Mutational analysis of a nanobody against a bacterial HTH cro/C1-type domain-containing protein

The surface covered by the starting nanobody (VHH) is a mostly helical face of its target, a bacterial HTH cro/C1-type domain-containing protein, together with part of the target's C-terminal tail. Nonpolar side chains on this face meet CDR2 and the framework, while a neighboring charged and polar region meets CDR3. CDR1 touches both.

Target sequence: MSAKNPKCIEFGMTVRVIREGLGFSQEAFADRAQVHRTYIGGIERGERNPTLTMIHRLAGALGVPPGRLFEPDDGFGVEKVR

Starting nanobody sequence: DVQLVESGGGLVQAGGSLRLSCAASGFTFSDYYMYWGRQAPGKGREWVSGIIPDGSLRAYASSVKGRFTISRDNAKNTLYLQMNNLKPEDTALYYCVKPKSKDYGGGFLDDEYYYWGQGTQVTVSS

A model of the two together, with the target as the first chain:
């Protein structure tokens, strides 16, 4: 499953930008989400397609509602270039 | 030997435009997220914009969205920031920013995880 899905890439960038903006290292974020840091790295690179329950855990670890991970317009939004 | 050299800053009247460039060397430019950060007089550094390695996705701080456009030319190892409709509050030293690792990252302001260039001054008069 090495081919990257565009939705996973978009989600990954959103997670990365939010985490960076909140000041969390990948290790700190992973610890809060109860996953290994390499899993967080994979998420941020768009290499993983997380389950619904994992999306909720990631949002909780960042202290945001899950919908924030899909919002393009809230100051750290992701914009496609097409 | 990572080097990030910003240019294109200057003095401009409100409503004007500037295009910043960052010449990057010492690493495989196309493998990395790249960012612009800035520091206004008397304020802390802040994240402005970011772009993924292949250039297909971009992100912006809310204060600049719709006015600034980040882009990259991977063939020229160059990062750009097109700044339109400039406001006095955009006055700052603008930095090209590179993560130190593709796999390991910290908070944006953590110098242990990011290289910051020397910066290029943008001054917007009212």

All structures here are models, and every effect on binding is a prediction drawn from them rather than a measurement. Residues are numbered sequentially along each chain, without an antibody numbering scheme. Mutations are always in the binder, and each variant is made from and compared with the incumbent, the best design so far.

(1) The CDR2 mutation p.Leu57Phe is predicted to boost binding. Leucine lies against target Ile9, Glu10 and Met13. Phenylalanine gives up Met13, keeps the other two and reaches target Pro6, Val78, Glu79 and Lys80, while binder Ser62 gains contact with target Gly75. The larger ring probably helps by bridging the helix and the C-terminal strand. This variant becomes the incumbent.

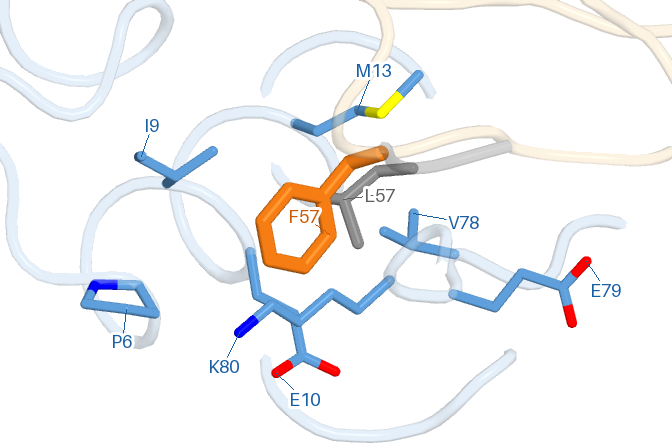
Close-up of p.Leu57Phe, with the old side chain in gray, the new one in orange, and target residues including Pro6, Ile9, Glu10 and Val78 to Lys80 in blue. Only one of the repeated predictions is pictured each time, with dashes for its possible hydrogen bonds; some don't hold up in repeat predictions, and the text doesn't count them.

(2) With p.Gly55Arg in CDR2, predicted binding is much weaker. Glycine only grazes target Val81, and the arginine variant cannot be placed reliably on the target. So slight a contact does not explain the loss, although the loop may need the backbone freedom of glycine. The incumbent is retained.

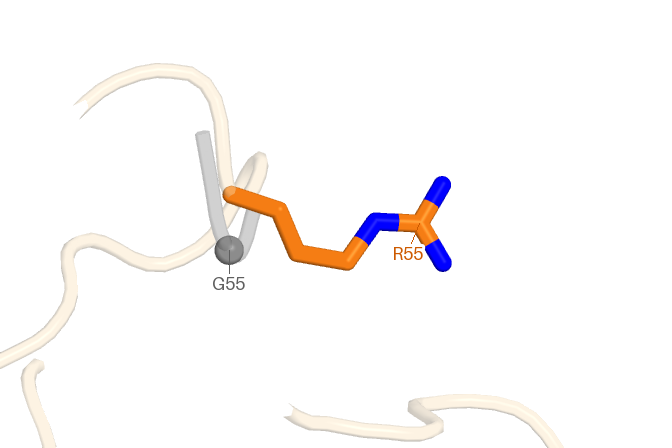
Close-up of p.Gly55Arg, with no target residue near enough to be drawn.

(3) Also in CDR2, p.Ile52Pro is computed to be highly unfavorable. Isoleucine rests on target Met13, whereas the proline variant yields no dependable complex. Proline restricts the backbone and lacks an amide hydrogen, so it may distort CDR2 as well as remove a nonpolar contact. Ile52 is kept.

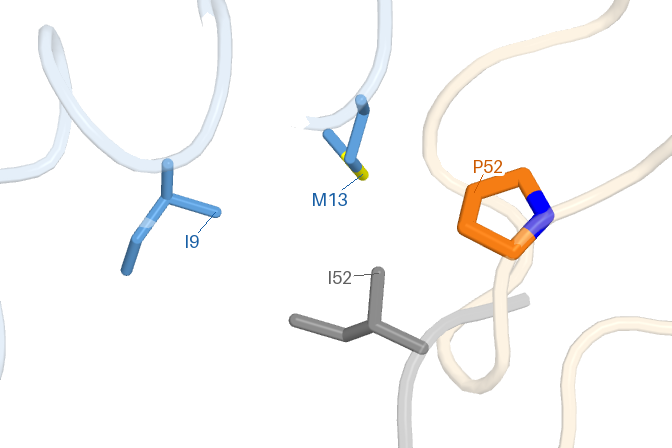
The p.Ile52Pro site beside target Ile9 and Met13.

(4) The CDR3 variant p.Gly105Asn is expected to be a much weaker binder. Glycine makes a backbone-to-backbone hydrogen bond with target Gln26, and with asparagine the binding mode becomes uncertain. Asparagine could in principle form the same bond, so the contacts leave the result unexplained. The mutation is dropped.

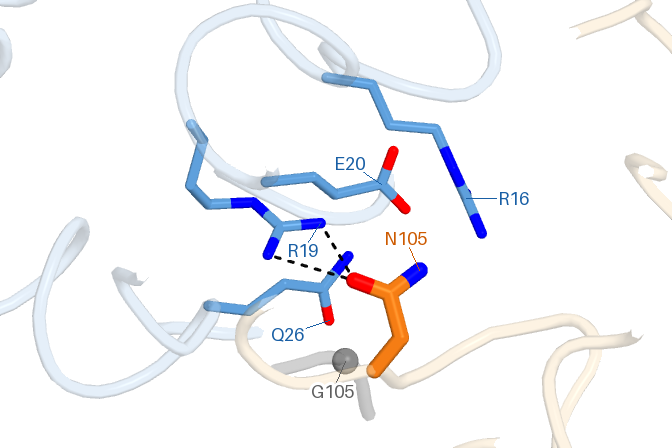
The p.Gly105Asn site with target Arg16, Arg19, Glu20 and Gln26.

(5) Together, p.Tyr104Met and p.Gly106Ala in CDR3 are predicted to diminish binding sharply. In the incumbent, Tyr104 leans on target Arg37 and the Gly106 backbone hydrogen-bonds to target Arg19. The variant has no well-defined placement. Losing an aromatic ring beside arginine or crowding the loop could be responsible, but the effects cannot be separated. Neither mutation is kept.

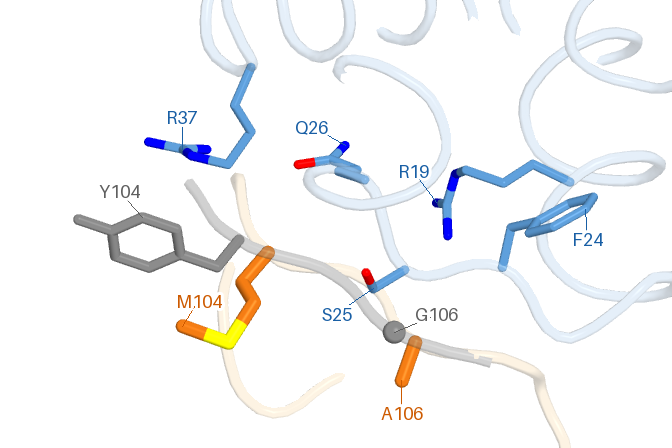
Mutations p.Tyr104Met and p.Gly106Ala with target Arg19, Phe24, Ser25, Gln26 and Arg37.

(6) Predicted binding is far weaker for the CDR3 pair p.Asp103Phe and p.Phe108Trp. The backbone of binder Asp103 hydrogen-bonds to target Arg37, and binder Phe108 both rests on target Glu20 and bonds with it backbone to backbone. No trustworthy complex emerges for the variant. Either larger side chain might displace the loop, and both are discarded.

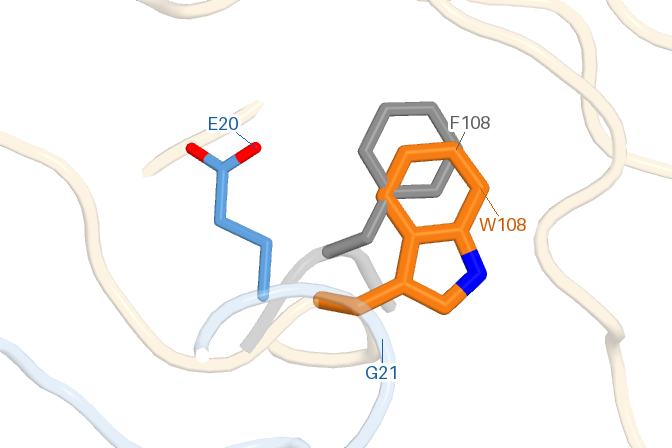
The p.Phe108Trp site with target Glu20 and Gly21.

(7) In CDR1, p.Tyr35Arg is computed to be strongly unfavorable. Tyrosine hydrogen-bonds to target Arg16 and Glu20 and lies against the latter, while the arginine variant finds no reliable orientation. Although arginine could pair with the glutamate, it would also bring positive charge near Arg16, and it probably cannot reproduce the fit of a rigid, hydroxyl-bearing ring. Tyr35 stays.

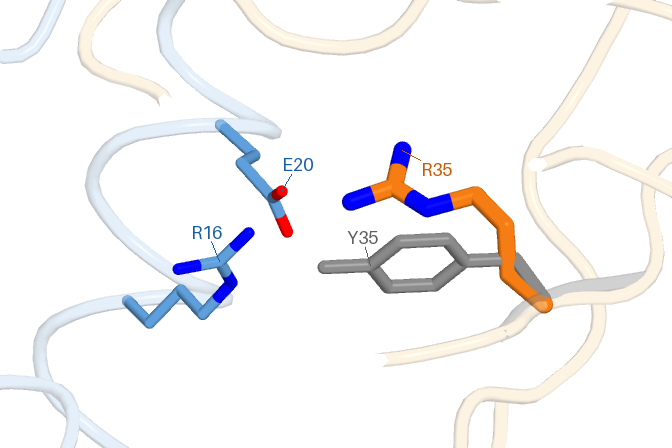
The p.Tyr35Arg variant laid onto the incumbent's pose, with target Arg16 and Glu20.

(8) Introducing p.Gly50Tyr into CDR2 is predicted to diminish binding greatly. Glycine makes only marginal contact with target Met13, and the tyrosine variant cannot be positioned with confidence. A long, rigid aromatic side chain is probably more than the space facing this helix can hold. The incumbent is unchanged.

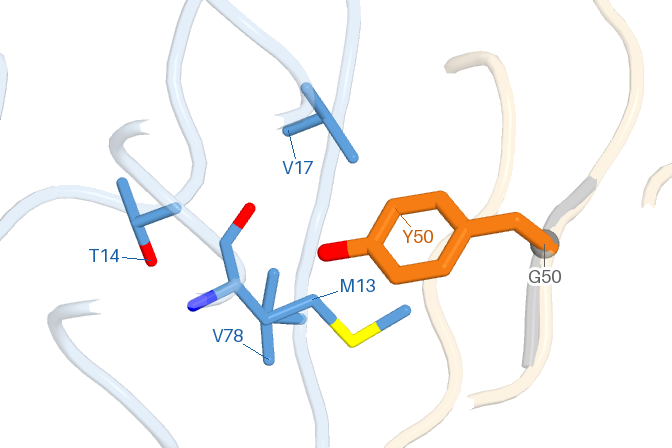
The p.Gly50Tyr variant laid onto the incumbent's pose, with target Met13, Thr14, Val17 and Val78.

(9) The variant combining p.Tyr33Trp in CDR1 with p.Gly105Thr in CDR3 is expected to be a stronger binder. Tyrosine touches target Arg16 and hydrogen-bonds to the backbone of target Glu44; tryptophan loses that bond but covers both Met13 and Arg16. Threonine preserves the backbone bond to target Gln26 and adds hydrogen bonds to target Arg19 and Glu20. Its compact, branched shape may suit the site better than asparagine does. Neither mutation can be credited alone, and both pass into the new incumbent.

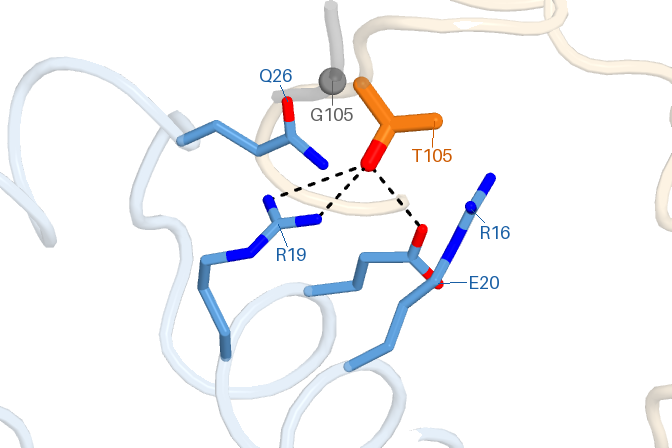
The p.Gly105Thr site with target Arg16, Arg19, Glu20 and Gln26.

(10) With p.Ala59Ile in CDR2, predicted binding is far weaker. Alanine sits against target Met13 and Val78, where helix and tail come together, and the isoleucine variant gives no credible arrangement. The site is nonpolar but appears too tight for a branched side chain. Ala59 is retained.

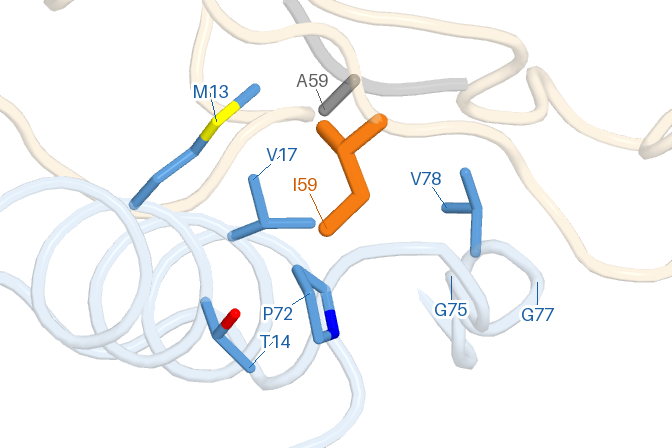
The p.Ala59Ile site among target residues including Met13, Val17, Pro72 and Val78.

(11) At the same position, p.Ala59Leu is computed to be highly unfavorable. The alanine contacts with target Met13 and Val78 again give way to an uncertain complex. Leucine branches farther from the backbone than isoleucine, so their shared outcome suggests that the obstacle is volume rather than branch position. The incumbent stands.

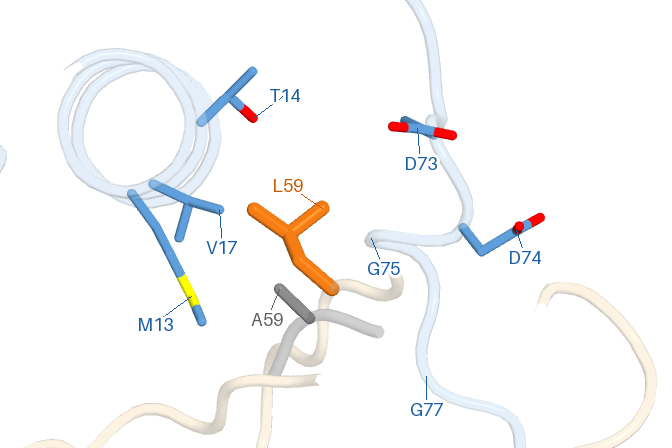
The p.Ala59Leu site among target residues including Met13, Val17, Asp73 and Gly77.

(12) The CDR2 mutation p.Phe57Asp is predicted to diminish binding severely. Phenylalanine spans target Pro6, Ile9, Glu10, Glu79 and Lys80, whereas aspartate touches only Met13. Binder Ser56 also loses its backbone bond to target Val81, and binder Arg58 loses its packing and salt bridge with target Glu79. A short carboxylate near two target glutamates seems unable to hold the tail as the ring does. Phe57 remains.

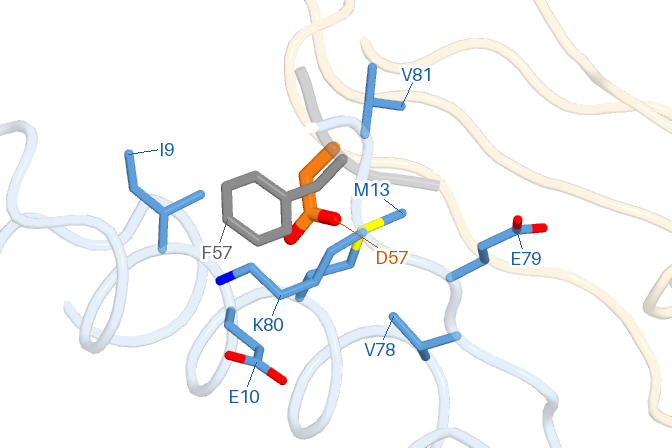
The p.Phe57Asp site with target Ile9, Glu10, Met13 and Val78 to Val81.

(13) With p.Gly50Ile in CDR2, predicted binding is stronger. Where glycine only brushes target Met13, isoleucine lightly touches Met13, Arg16, Val17 and Glu20. Target Met13 also exchanges its contact with binder Ile52 for one with binder Phe57. Isoleucine plausibly fills a gap too small for tyrosine, though such light contacts make this explanation tentative. The variant becomes the incumbent.

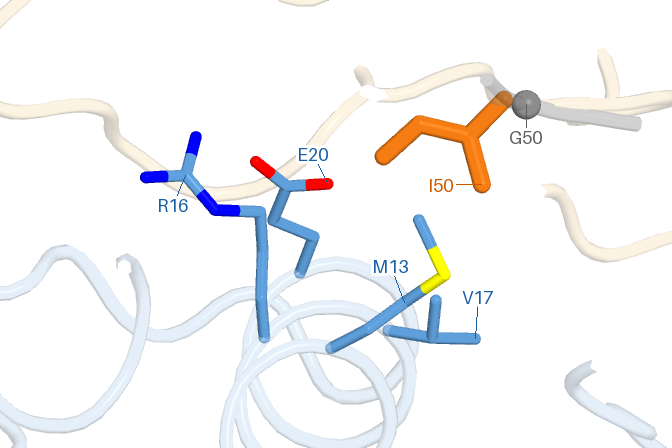
The p.Gly50Ile site with target Met13, Arg16, Val17 and Glu20.

(14) The CDR1 variant p.Tyr35Ser is expected to be a far weaker binder. Tyrosine lies against target Glu20 and hydrogen-bonds to it, but serine makes no persistent contact with the target. Binder Ile52 regains target Met13 without offsetting the loss. A hydroxyl apparently helps here only if the side chain carries it far enough. The mutation is not carried forward.

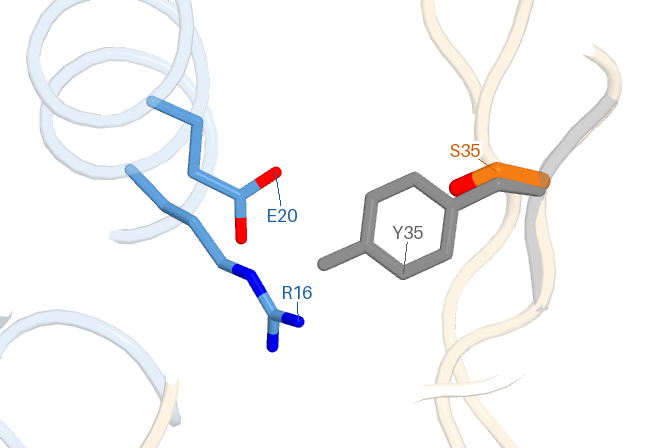
The p.Tyr35Ser site with target Arg16 and Glu20.

(15) Pairing p.Arg58Lys in CDR2 with p.Gly106Asp in CDR3 is computed to be very unfavorable. Binder Arg58 forms a salt bridge and a backbone bond with target Glu79 and lies along Glu79 and Val81, while the Gly106 backbone bonds to target Arg19. The variant's placement is unresolved. Lysine keeps the positive charge, making aspartate the more drastic change, but neither is tested alone. Both are set aside.

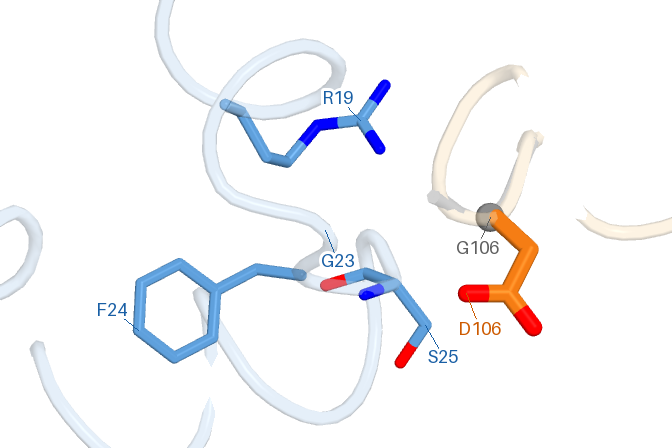
The p.Gly106Asp site with target Arg19, Gly23, Phe24 and Ser25.

(16) The adjacent CDR3 mutations p.Gly106Asp and p.Gly107Trp are predicted to diminish binding greatly. The two glycines use their backbones to bond with target Arg19 and Phe24, respectively, and no reliable complex is obtained once they are replaced. Added side chains may stop the loop from lying so close to the target. The incumbent keeps both glycines.

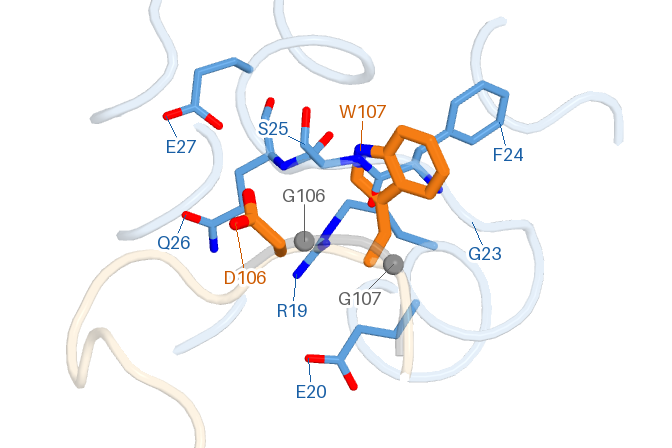
The variant with p.Gly106Asp and p.Gly107Trp laid onto the incumbent's pose, with target Arg19, Glu20 and Gly23 to Glu27.

(17) For p.Tyr35Met in CDR1, predicted binding is much weaker. Tyrosine supplies both packing and a hydrogen bond at target Glu20, whereas the methionine variant lacks a convincing binding mode. Methionine offers nonpolar bulk but no hydroxyl. Taken with the arginine and serine results, this suggests that the site needs ring and hydroxyl together. Tyr35 is kept.

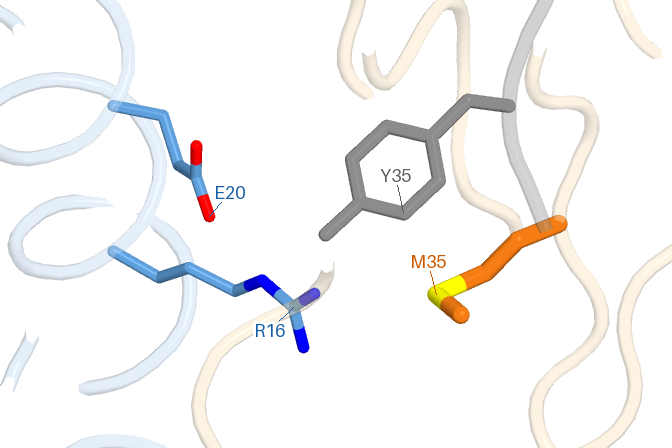
The p.Tyr35Met site with target Arg16 and Glu20.

(18) In CDR3, p.Gly107Ala is computed to be unfavorable. The backbone-to-backbone bond with target Phe24 is replaced by a contact with target Gly23. Binder Tyr104 gains target Glu27, but binder Thr105 loses its backbone bond to target Arg19. Even a methyl group seems to shift the loop, trading hydrogen bonds for less useful packing. Gly107 is retained.

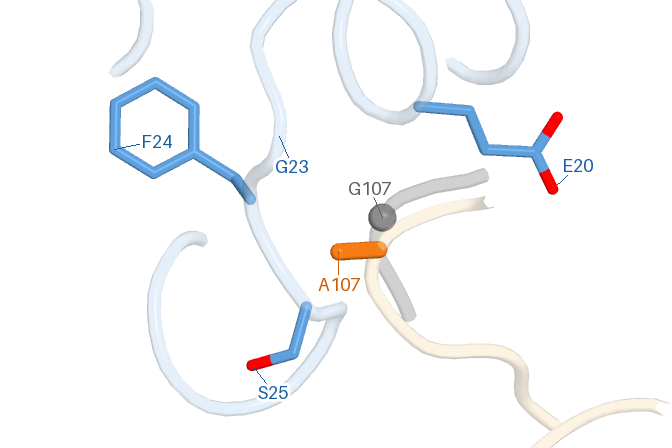
The p.Gly107Ala site with target Glu20, Gly23, Phe24 and Ser25.

(19) The CDR2 variant p.Ser56Val is expected to be a weaker binder. Valine preserves serine's backbone bond with target Val81 and adds contact with target Lys80, and binder Ile52 again touches target Met13. These gains do not account for the outcome. Ser56 stays.

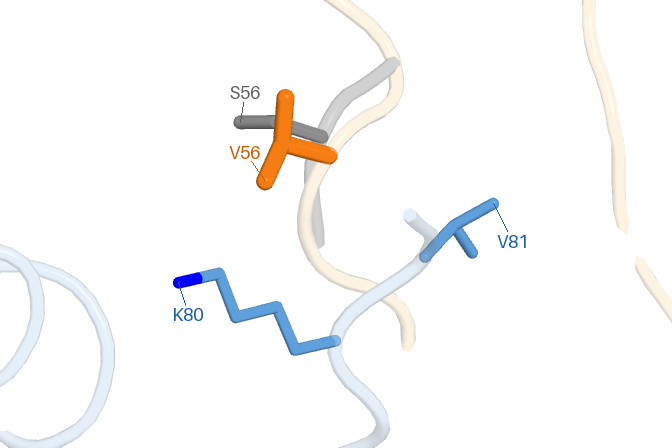
The p.Ser56Val site with target Lys80 and Val81.

The best design overall is variant 13, which carries p.Tyr33Trp, p.Gly50Ile, p.Leu57Phe and p.Gly105Thr. Its predicted binding is far stronger than that of the starting nanobody, and its interface is modeled with moderate confidence.

Final nanobody sequence: DVQLVESGGGLVQAGGSLRLSCAASGFTFSDYWMYWGRQAPGKGREWVSIIIPDGSFRAYASSVKGRFTISRDNAKNTLYLQMNNLKPEDTALYYCVKPKSKDYTGGFLDDEYYYWGQGTQVTVSS

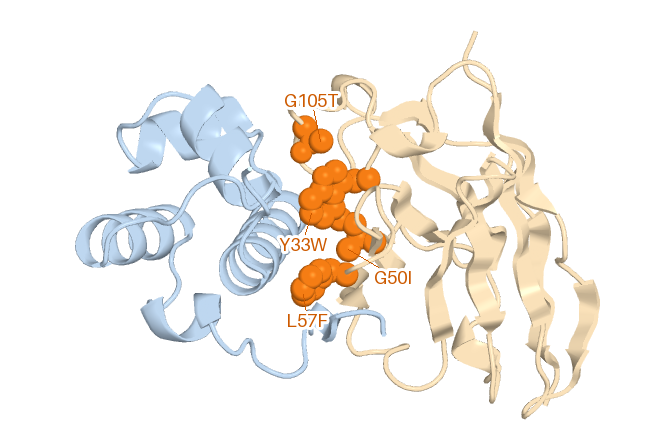
The whole final complex, with the target in pale blue, the binder in pale orange and the side chains that differ from the start as orange spheres.

The predictions favor a binder that holds the target's helical face and C-terminal strand together. An aromatic ring at binder position 57 spans the two. Beside it, binder Ser56 and Arg58 pair with the backbone of target Val81 and Glu79, and the arginine adds a salt bridge. Around target Met13, Arg16 and Val17, the preference is for nonpolar side chains of matched size: framework Trp47, isoleucine at position 50 and a small alanine at nearby position 59. Tryptophan at position 33 also fits, although it is supported only jointly with Thr105.

On the polar side, the predictions favor hydrogen bonds to target Glu20 from binder Tyr35, Thr105 and Tyr114, with tyrosine preferred over every alternative tried at position 35. They also favor a close-fitting CDR3, with glycine at position 107 and probably 106, whose backbone reaches target Arg19, Glu20, Phe24, Gln26, Arg37 and Arg45.

The binder changes to avoid, on these predictions, are added bulk at positions 59 and 107, tyrosine at 50, proline at 52, arginine at 55, valine at 56, aspartate at 57 and asparagine at 105. The substitutions at positions 58, 103, 104, 106 and 108 occur only in unfavorable pairs, so their individual costs remain uncertain.